# Substitutions in a minibinder against an anti-sigma factor antagonist

The target was an anti-sigma factor antagonist from Geodermatophilaceae: MQFDVERTTVLGRPALTVRGELDIATAPHLAEAFESQLSQQPQCLVVDLTDTTFMDSSGARQLARIARRAAADGVSLEVVCPSANRPVRLVVDLLDLRALVPIVESPSLTDDEVGP

The starting design was a 73-residue minibinder: SVKEDVKEMKDLAYAAVPDETDRYILIRVFDRLGKTLGEVLSAGGEDDILEFHFESALEFIREIARKYREENN

In silico complex, binder last:
């Protein structure tokens, strides 16, 4: 099972693309990548779960910790989980993750993101 | 207990979730959630996020099972 967290860009915003299974063994890798992005003092960040194949409660807990930290630092966060990603969407529903994490279907478009 | 609640979650998933793929996802999550929360509690700790997720998971599967029984009575 292959896991990866890649620094990407989504509609001009810094993003972390998570591939594979997000669980207790892999959540620390996401945490490290997130801290690295925060060191750049971004205004916004996307965590993209489009290619995430499975997530358990440890993965969800890591996302909740990320959301708490982003809010504390004033960083605008979106966590992208398309409805087509049924395995992860089921877990989002099961764990009521939307109560803790800003889950969106697709990256938001704003006037700021269309241009300077 | 956490172990008894996880057993209930799994029993309900087997009884009330017909899609095999969905059912196995639920079982994996229930097992891992129970293991992780059980370890935290055994060490004398607390984790508000894990406890929230555990409560959500139990309510989720109980509601599915409740609806399933209603449709099959």
């Amino acid at each position: 099972m292959q896991f990866d967290v890649e620094r990407t860009t989504v509609l001009g915003r810094p993003a972390l693309t998570v591939r594979g299974e997000l669980d207790i063994a892999t959540a620390p890798h996401l945490a490290e990548a997130f801290e690295s992005q925060l060191s750049q003092q971004p205004q916004c960040l996307v965590v993209d779960l489009t290619d995430t194949t499975f997530m358990d409660s440890s993965g969800a807990r890591q996302l909740a910790r990320i959301a708490r930290r982003a809010a504390a630092d004033g960083v605008s966060l979106e966590v992208v989980c398309p409805s087509a990603n049924r395995p992860v969407r089921l877990v989002v529903d099961l764990l009521d993750l939307r109560a803790l994490v800003p889950i969106v279907e697709s990256p938001s478009l704003t006037d700021d993101e269309v241009g300077p | 207990s956490v172990k008894e609640d996880v057993k209930e979650m799994k029993d309900l998933a087997y009884a009330a979730v017909p899609d095999e793929t969905d059912r196995y996802i639920l079982i994996r999550v229930f097992d891992r959630l129970g293991k992780t929360l059980g370890e935290v509690l055994s060490a004398g700790g607390e984790d508000d996020i894990l406890e929230f997720h555990f409560e959500s998971a139990l309510e989720f599967i109980r509601e599915i099972a409740r609806k399933y029984r209603e449709e099959n009575n």

The site on the target was mostly helical. Its hydrophobic surface included F54, P87, L90, L94, L95 and L100, accompanied by acidic loop residues (E21, D23, D56) and a row of arginines (R61, R65, R68). The binder met it with its second and third helices and the loop between them.

Every structure and every verdict on binding here came from computation, not from experiment. Each mutant was compared with the template, meaning the best design up to that point.

## L50E

L50E, in the binder's third helix, was predicted to be strongly deleterious. The leucine had rested against target R61, and the mutant could not be placed reliably on the target. Glutamate might seem a natural partner for arginine, but this position probably needed to cover the nonpolar stem of that side chain.

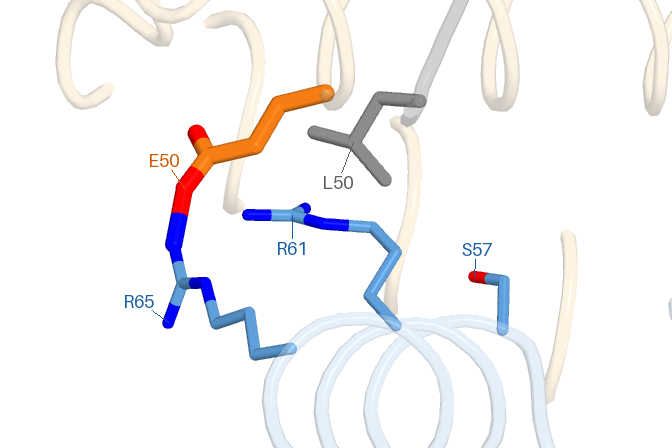
L50E near target S57, R61 and R65, with the old side chain gray, the new one orange and target residues blue. Dashes in these pictures mark polar contacts in a single prediction; the text follows the consensus of the predictions, so the two can differ.

## A57I

A57I came out far behind in the prediction. This third-helix alanine had touched target L94 and shared a backbone-to-backbone hydrogen bond with it. Isoleucine left no dependable complex, perhaps because backbones that close leave little room for a branched side chain.

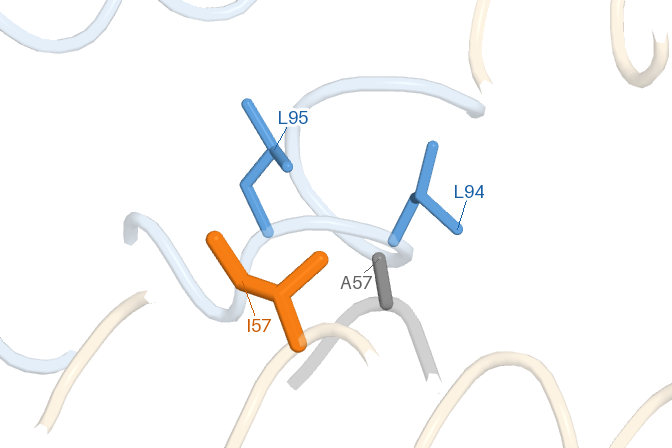
A57I overlaid on the template's pose, with target L94 and L95.

## D47Y

The calculation heavily disfavored D47Y. From the binder's loop, the aspartate had formed salt bridges with target R61 and R65. A neutral tyrosine cannot replace that charge pairing, which may explain why the mutant's binding mode was uncertain.

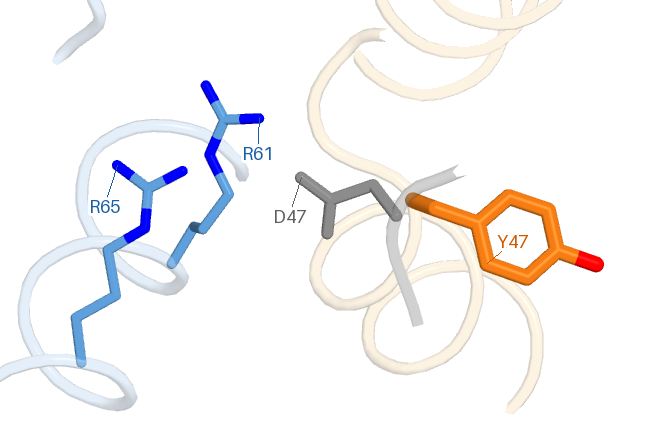
D47Y superimposed on the template's pose, beside target R61 and R65.

## A57E

A57E was expected to reduce affinity sharply. Alanine's close approach to target L94 gave way to an unresolved arrangement. As with isoleucine, size was a likely problem, here compounded by a charge next to a hydrophobic surface.

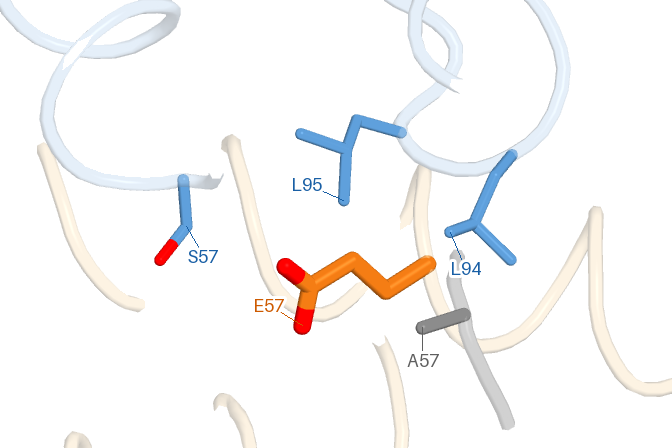
A57E laid onto the template's pose, with target S57, L94 and L95.

## R32P

For R32P, in the binder's second helix, the predicted effect was strongly negative. The arginine had paired with target D23 and D56, and no convincing complex emerged with proline. The substitution removed the positive charge and may also have distorted the helix.

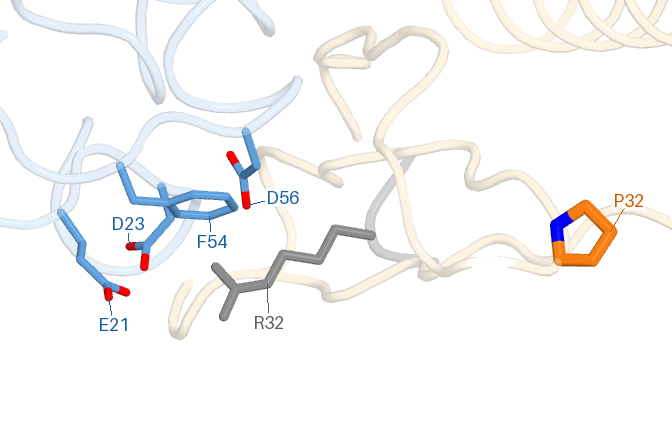
R32P overlaid on the template's pose, near target E21, D23, F54 and D56.

## L33Q

L33Q fell far behind the template in the prediction. The second-helix leucine had leaned on target S57, whereas the mutant had no trustworthy placement. Although serine is polar, a nonpolar side chain apparently fitted this spot better than an amide.

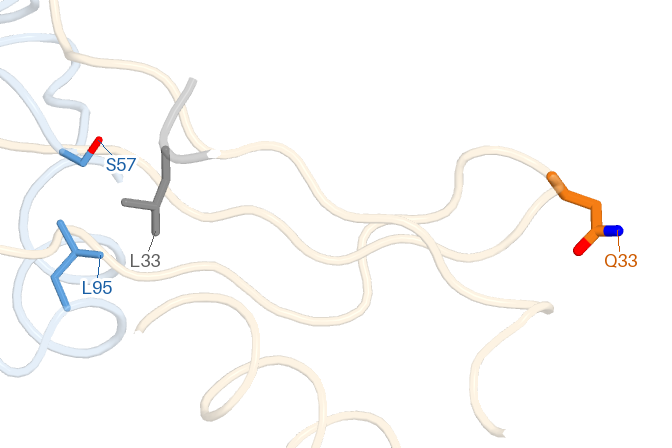
L33Q placed on the template's pose, with target S57 and L95.

## R28P

R28P was predicted to be highly deleterious. On the second helix, the arginine had made a salt bridge with target E21 and lain against target F54. The mutant's position was uncertain, plausibly because proline offers neither the charge nor the reach, and lacks the backbone NH that helices use for hydrogen bonding.

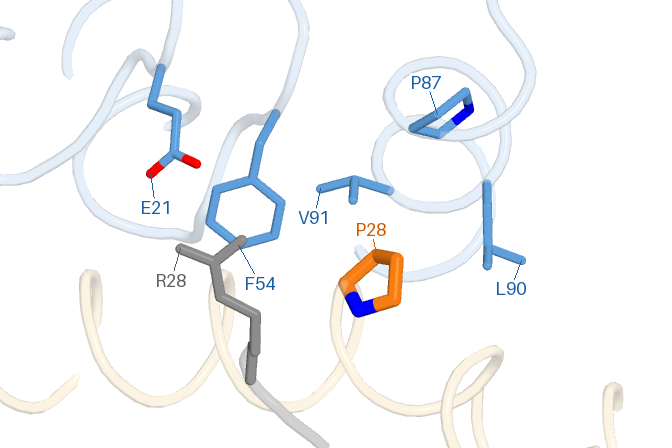
R28P superimposed on the template's pose, with target E21, F54, P87, L90 and V91.

## R28F

R28F was strongly disfavored by the calculation. A phenyl ring could in principle pack with target F54, but no reliable complex was found. Both replacements at this position gave up the salt bridge to target E21, suggesting that the charge mattered.

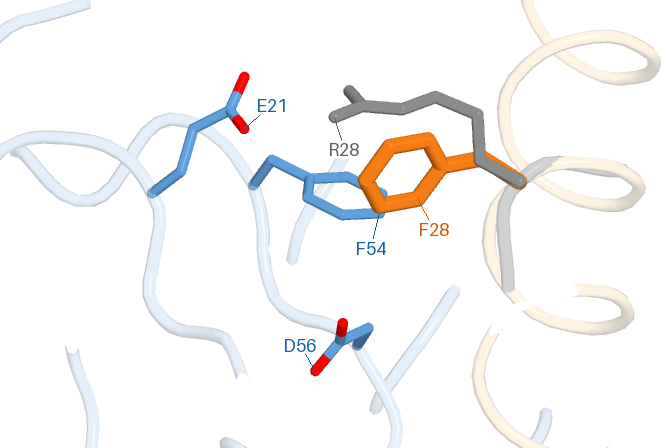
R28F laid onto the template's pose, near target E21, F54 and D56.

## R32M

A large drop in affinity was expected for R32M. Methionine is long and comfortable in helices, yet it too left the binding mode unresolved. Like proline, it cannot form arginine's salt bridges with target D23 and D56, making lost charge the simplest shared explanation.

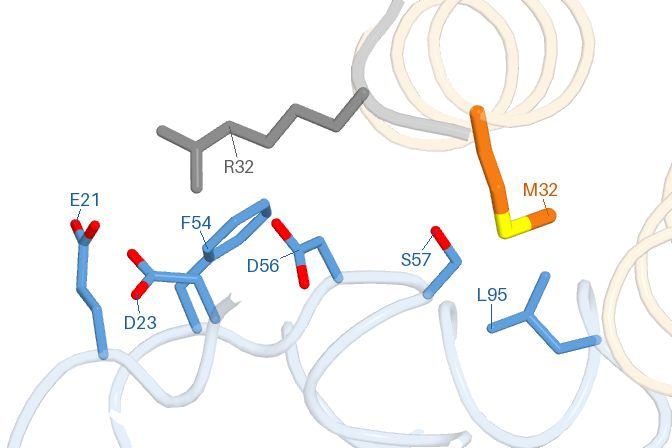
R32M overlaid on the template's pose, with target residues including E21, D23, F54 and D56.

## F52M

The predicted effect of F52M was large and negative. From the third helix, phenylalanine had spanned target D96, A99 and L100, while methionine reached only L100. The slimmer, more flexible side chain seemingly could not cover the same patch.

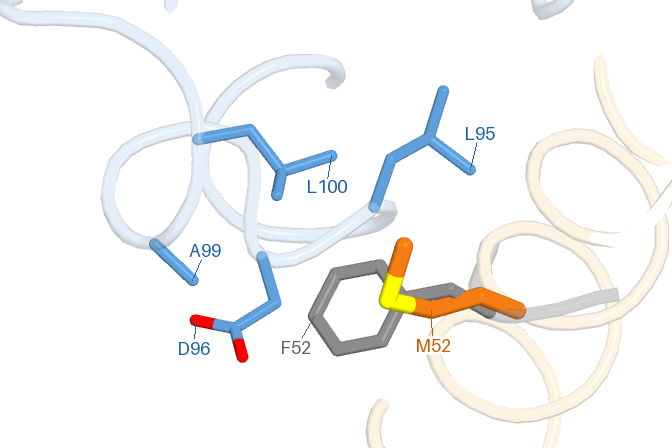
F52M beside target L95, D96, A99 and L100.

## A57F

A57F was predicted to be severely deleterious. Where alanine had nestled against target L94, the bulky ring gave no credible fit. Branched, charged and aromatic replacements had now all fared badly, pointing to a shortage of space.

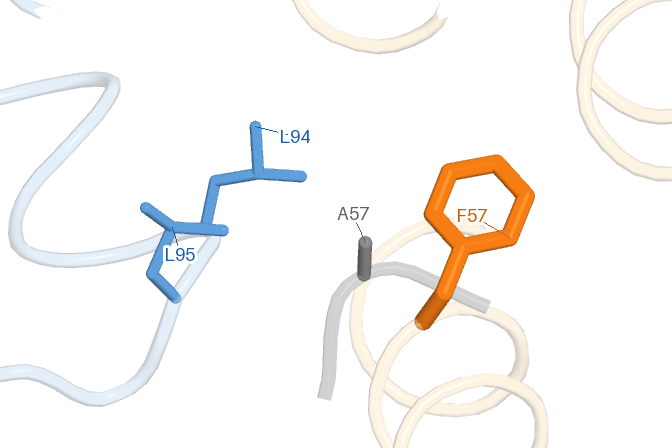
A57F placed on the template's pose, with target L94 and L95.

## I25L

I25L, on the second helix, came out far behind in the prediction. Isoleucine had contacted target P87 and L90, and leucine kept both while adding F54 and V91. These contacts do not explain the result, and they show that touching more of the target need not improve a design.

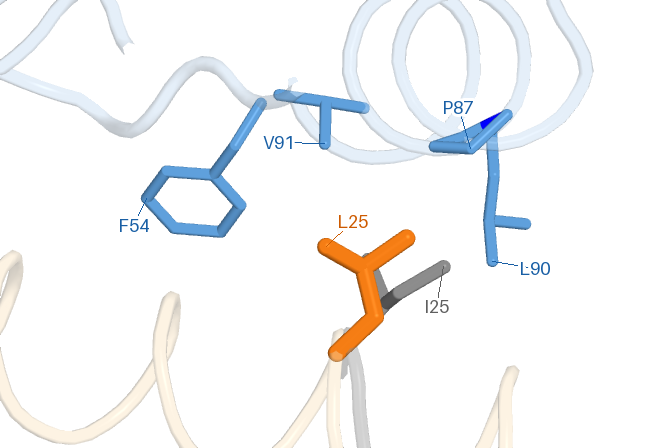
I25L among target F54, P87, L90 and V91.

## F52Y

F52Y was expected to reduce affinity substantially. Tyrosine stayed against target D96 and L100 and gained a hydrogen bond to D96, but lost phenylalanine's contact with A99. Methionine had lost that contact too, so covering the whole patch may have been worth more than a new polar bond.

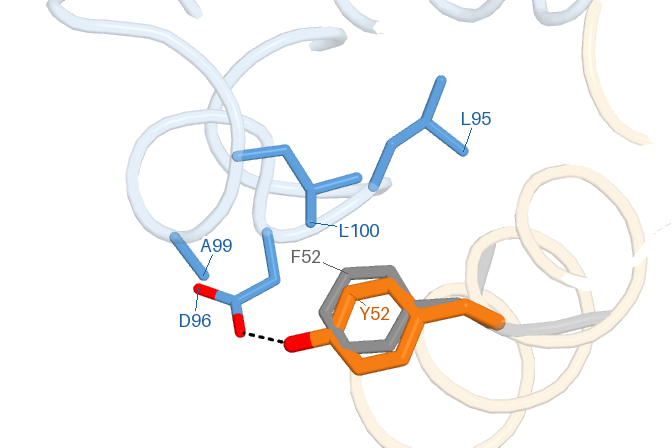
F52Y with target L95, D96, A99 and L100.

## L26M

The calculation disfavored L26M, though less severely than the preceding substitutions. Both side chains reached from the second helix to target L90 and L94. Elsewhere, binder D47 lost its salt bridge to target R65, but whether that mattered was unclear. The starting design remained the template.

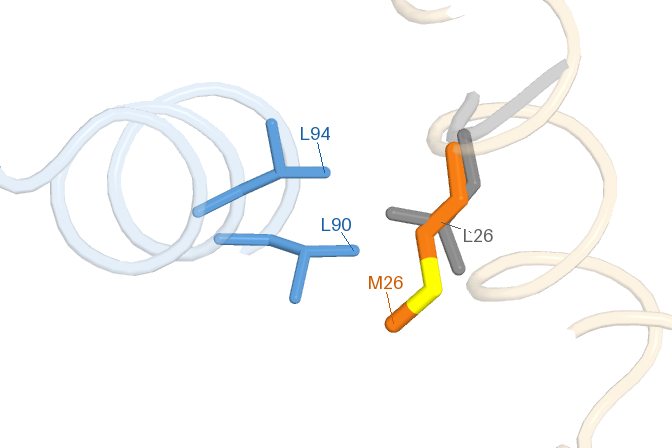
L26M next to target L90 and L94.

## E59K

E59K was predicted to be beneficial, and this mutant became the template. Neither side chain at this third-helix position held a lasting contact with the target, so direct contacts cannot explain the gain. A shift in overall charge or helix stability is one possibility. The bridge from binder D47 to target R65 disappeared here too, suggesting it was dispensable.

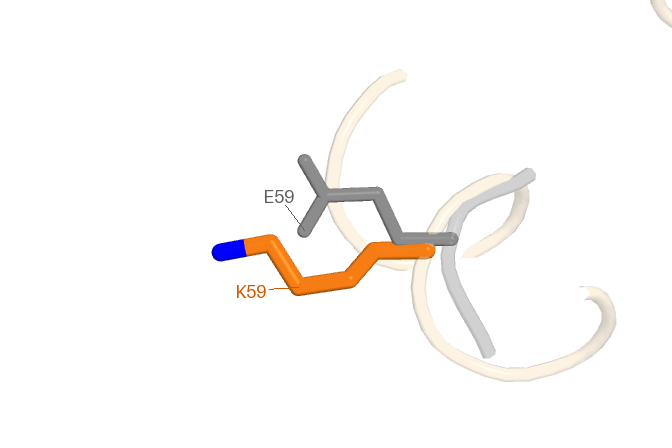
E59K, with no target residue near enough to be drawn.

## H53M

H53M, added to the template carrying E59K, was expected to enhance affinity and was kept. In that template, the third-helix histidine had touched target A60, R61 and L95. Methionine retained these neighbours and also reached target S57. Its flexible, nonpolar chain probably suited the space beside the alanine and leucine better than a polar ring did.

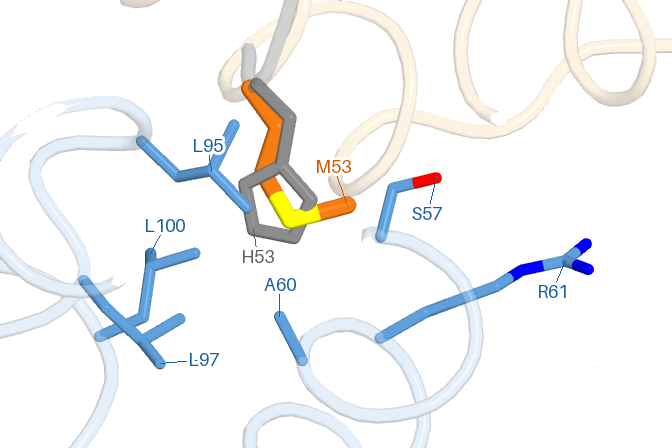
H53M amid target S57, A60, R61, L95, L97 and L100.

## E59K and H53M together

The best design of the series carried E59K and H53M, and it came out far ahead of the start in the prediction, with a confidently modelled interface.

Its sequence was: SVKEDVKEMKDLAYAAVPDETDRYILIRVFDRLGKTLGEVLSAGGEDDILEFMFESALKFIREIARKYREENN

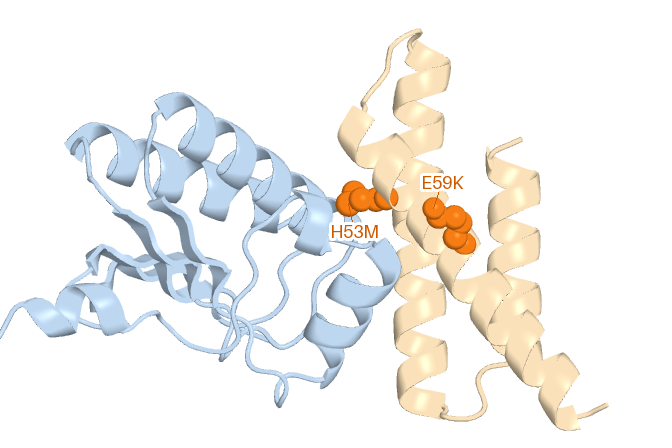
The whole final complex, with the target pale blue, the binder pale orange and the side chains changed by E59K and H53M as orange spheres.

## What this target wants from a binder

The predictions favored a closely fitted hydrophobic face. Binder I25, L26, V29, F30 and F60 covered the target's surface around F54, L90 and L94, while binder L33 and L50 met target S57 and R61. Shape appeared to matter as much as hydrophobicity: the preferred side chains were isoleucine at 25, leucine at 26, phenylalanine at 52, methionine at 53 and a small alanine at 57, where the backbones met.

Around that face, the calculation favored complementary charges, with binder R28 and R32 facing target E21 and D56, and binder D47 facing target R61. Binder D48 also paired with target R68, though it was never varied. Away from direct contact, lysine was preferred to glutamate at binder position 59.

The changes to avoid, by these predictions, were extra bulk at 57, polar replacements at 33 or 50, proline at 28 or 32, and removing the charge at 28, 32 or 47. Even conservative swaps such as I25L and F52Y carried a large predicted cost.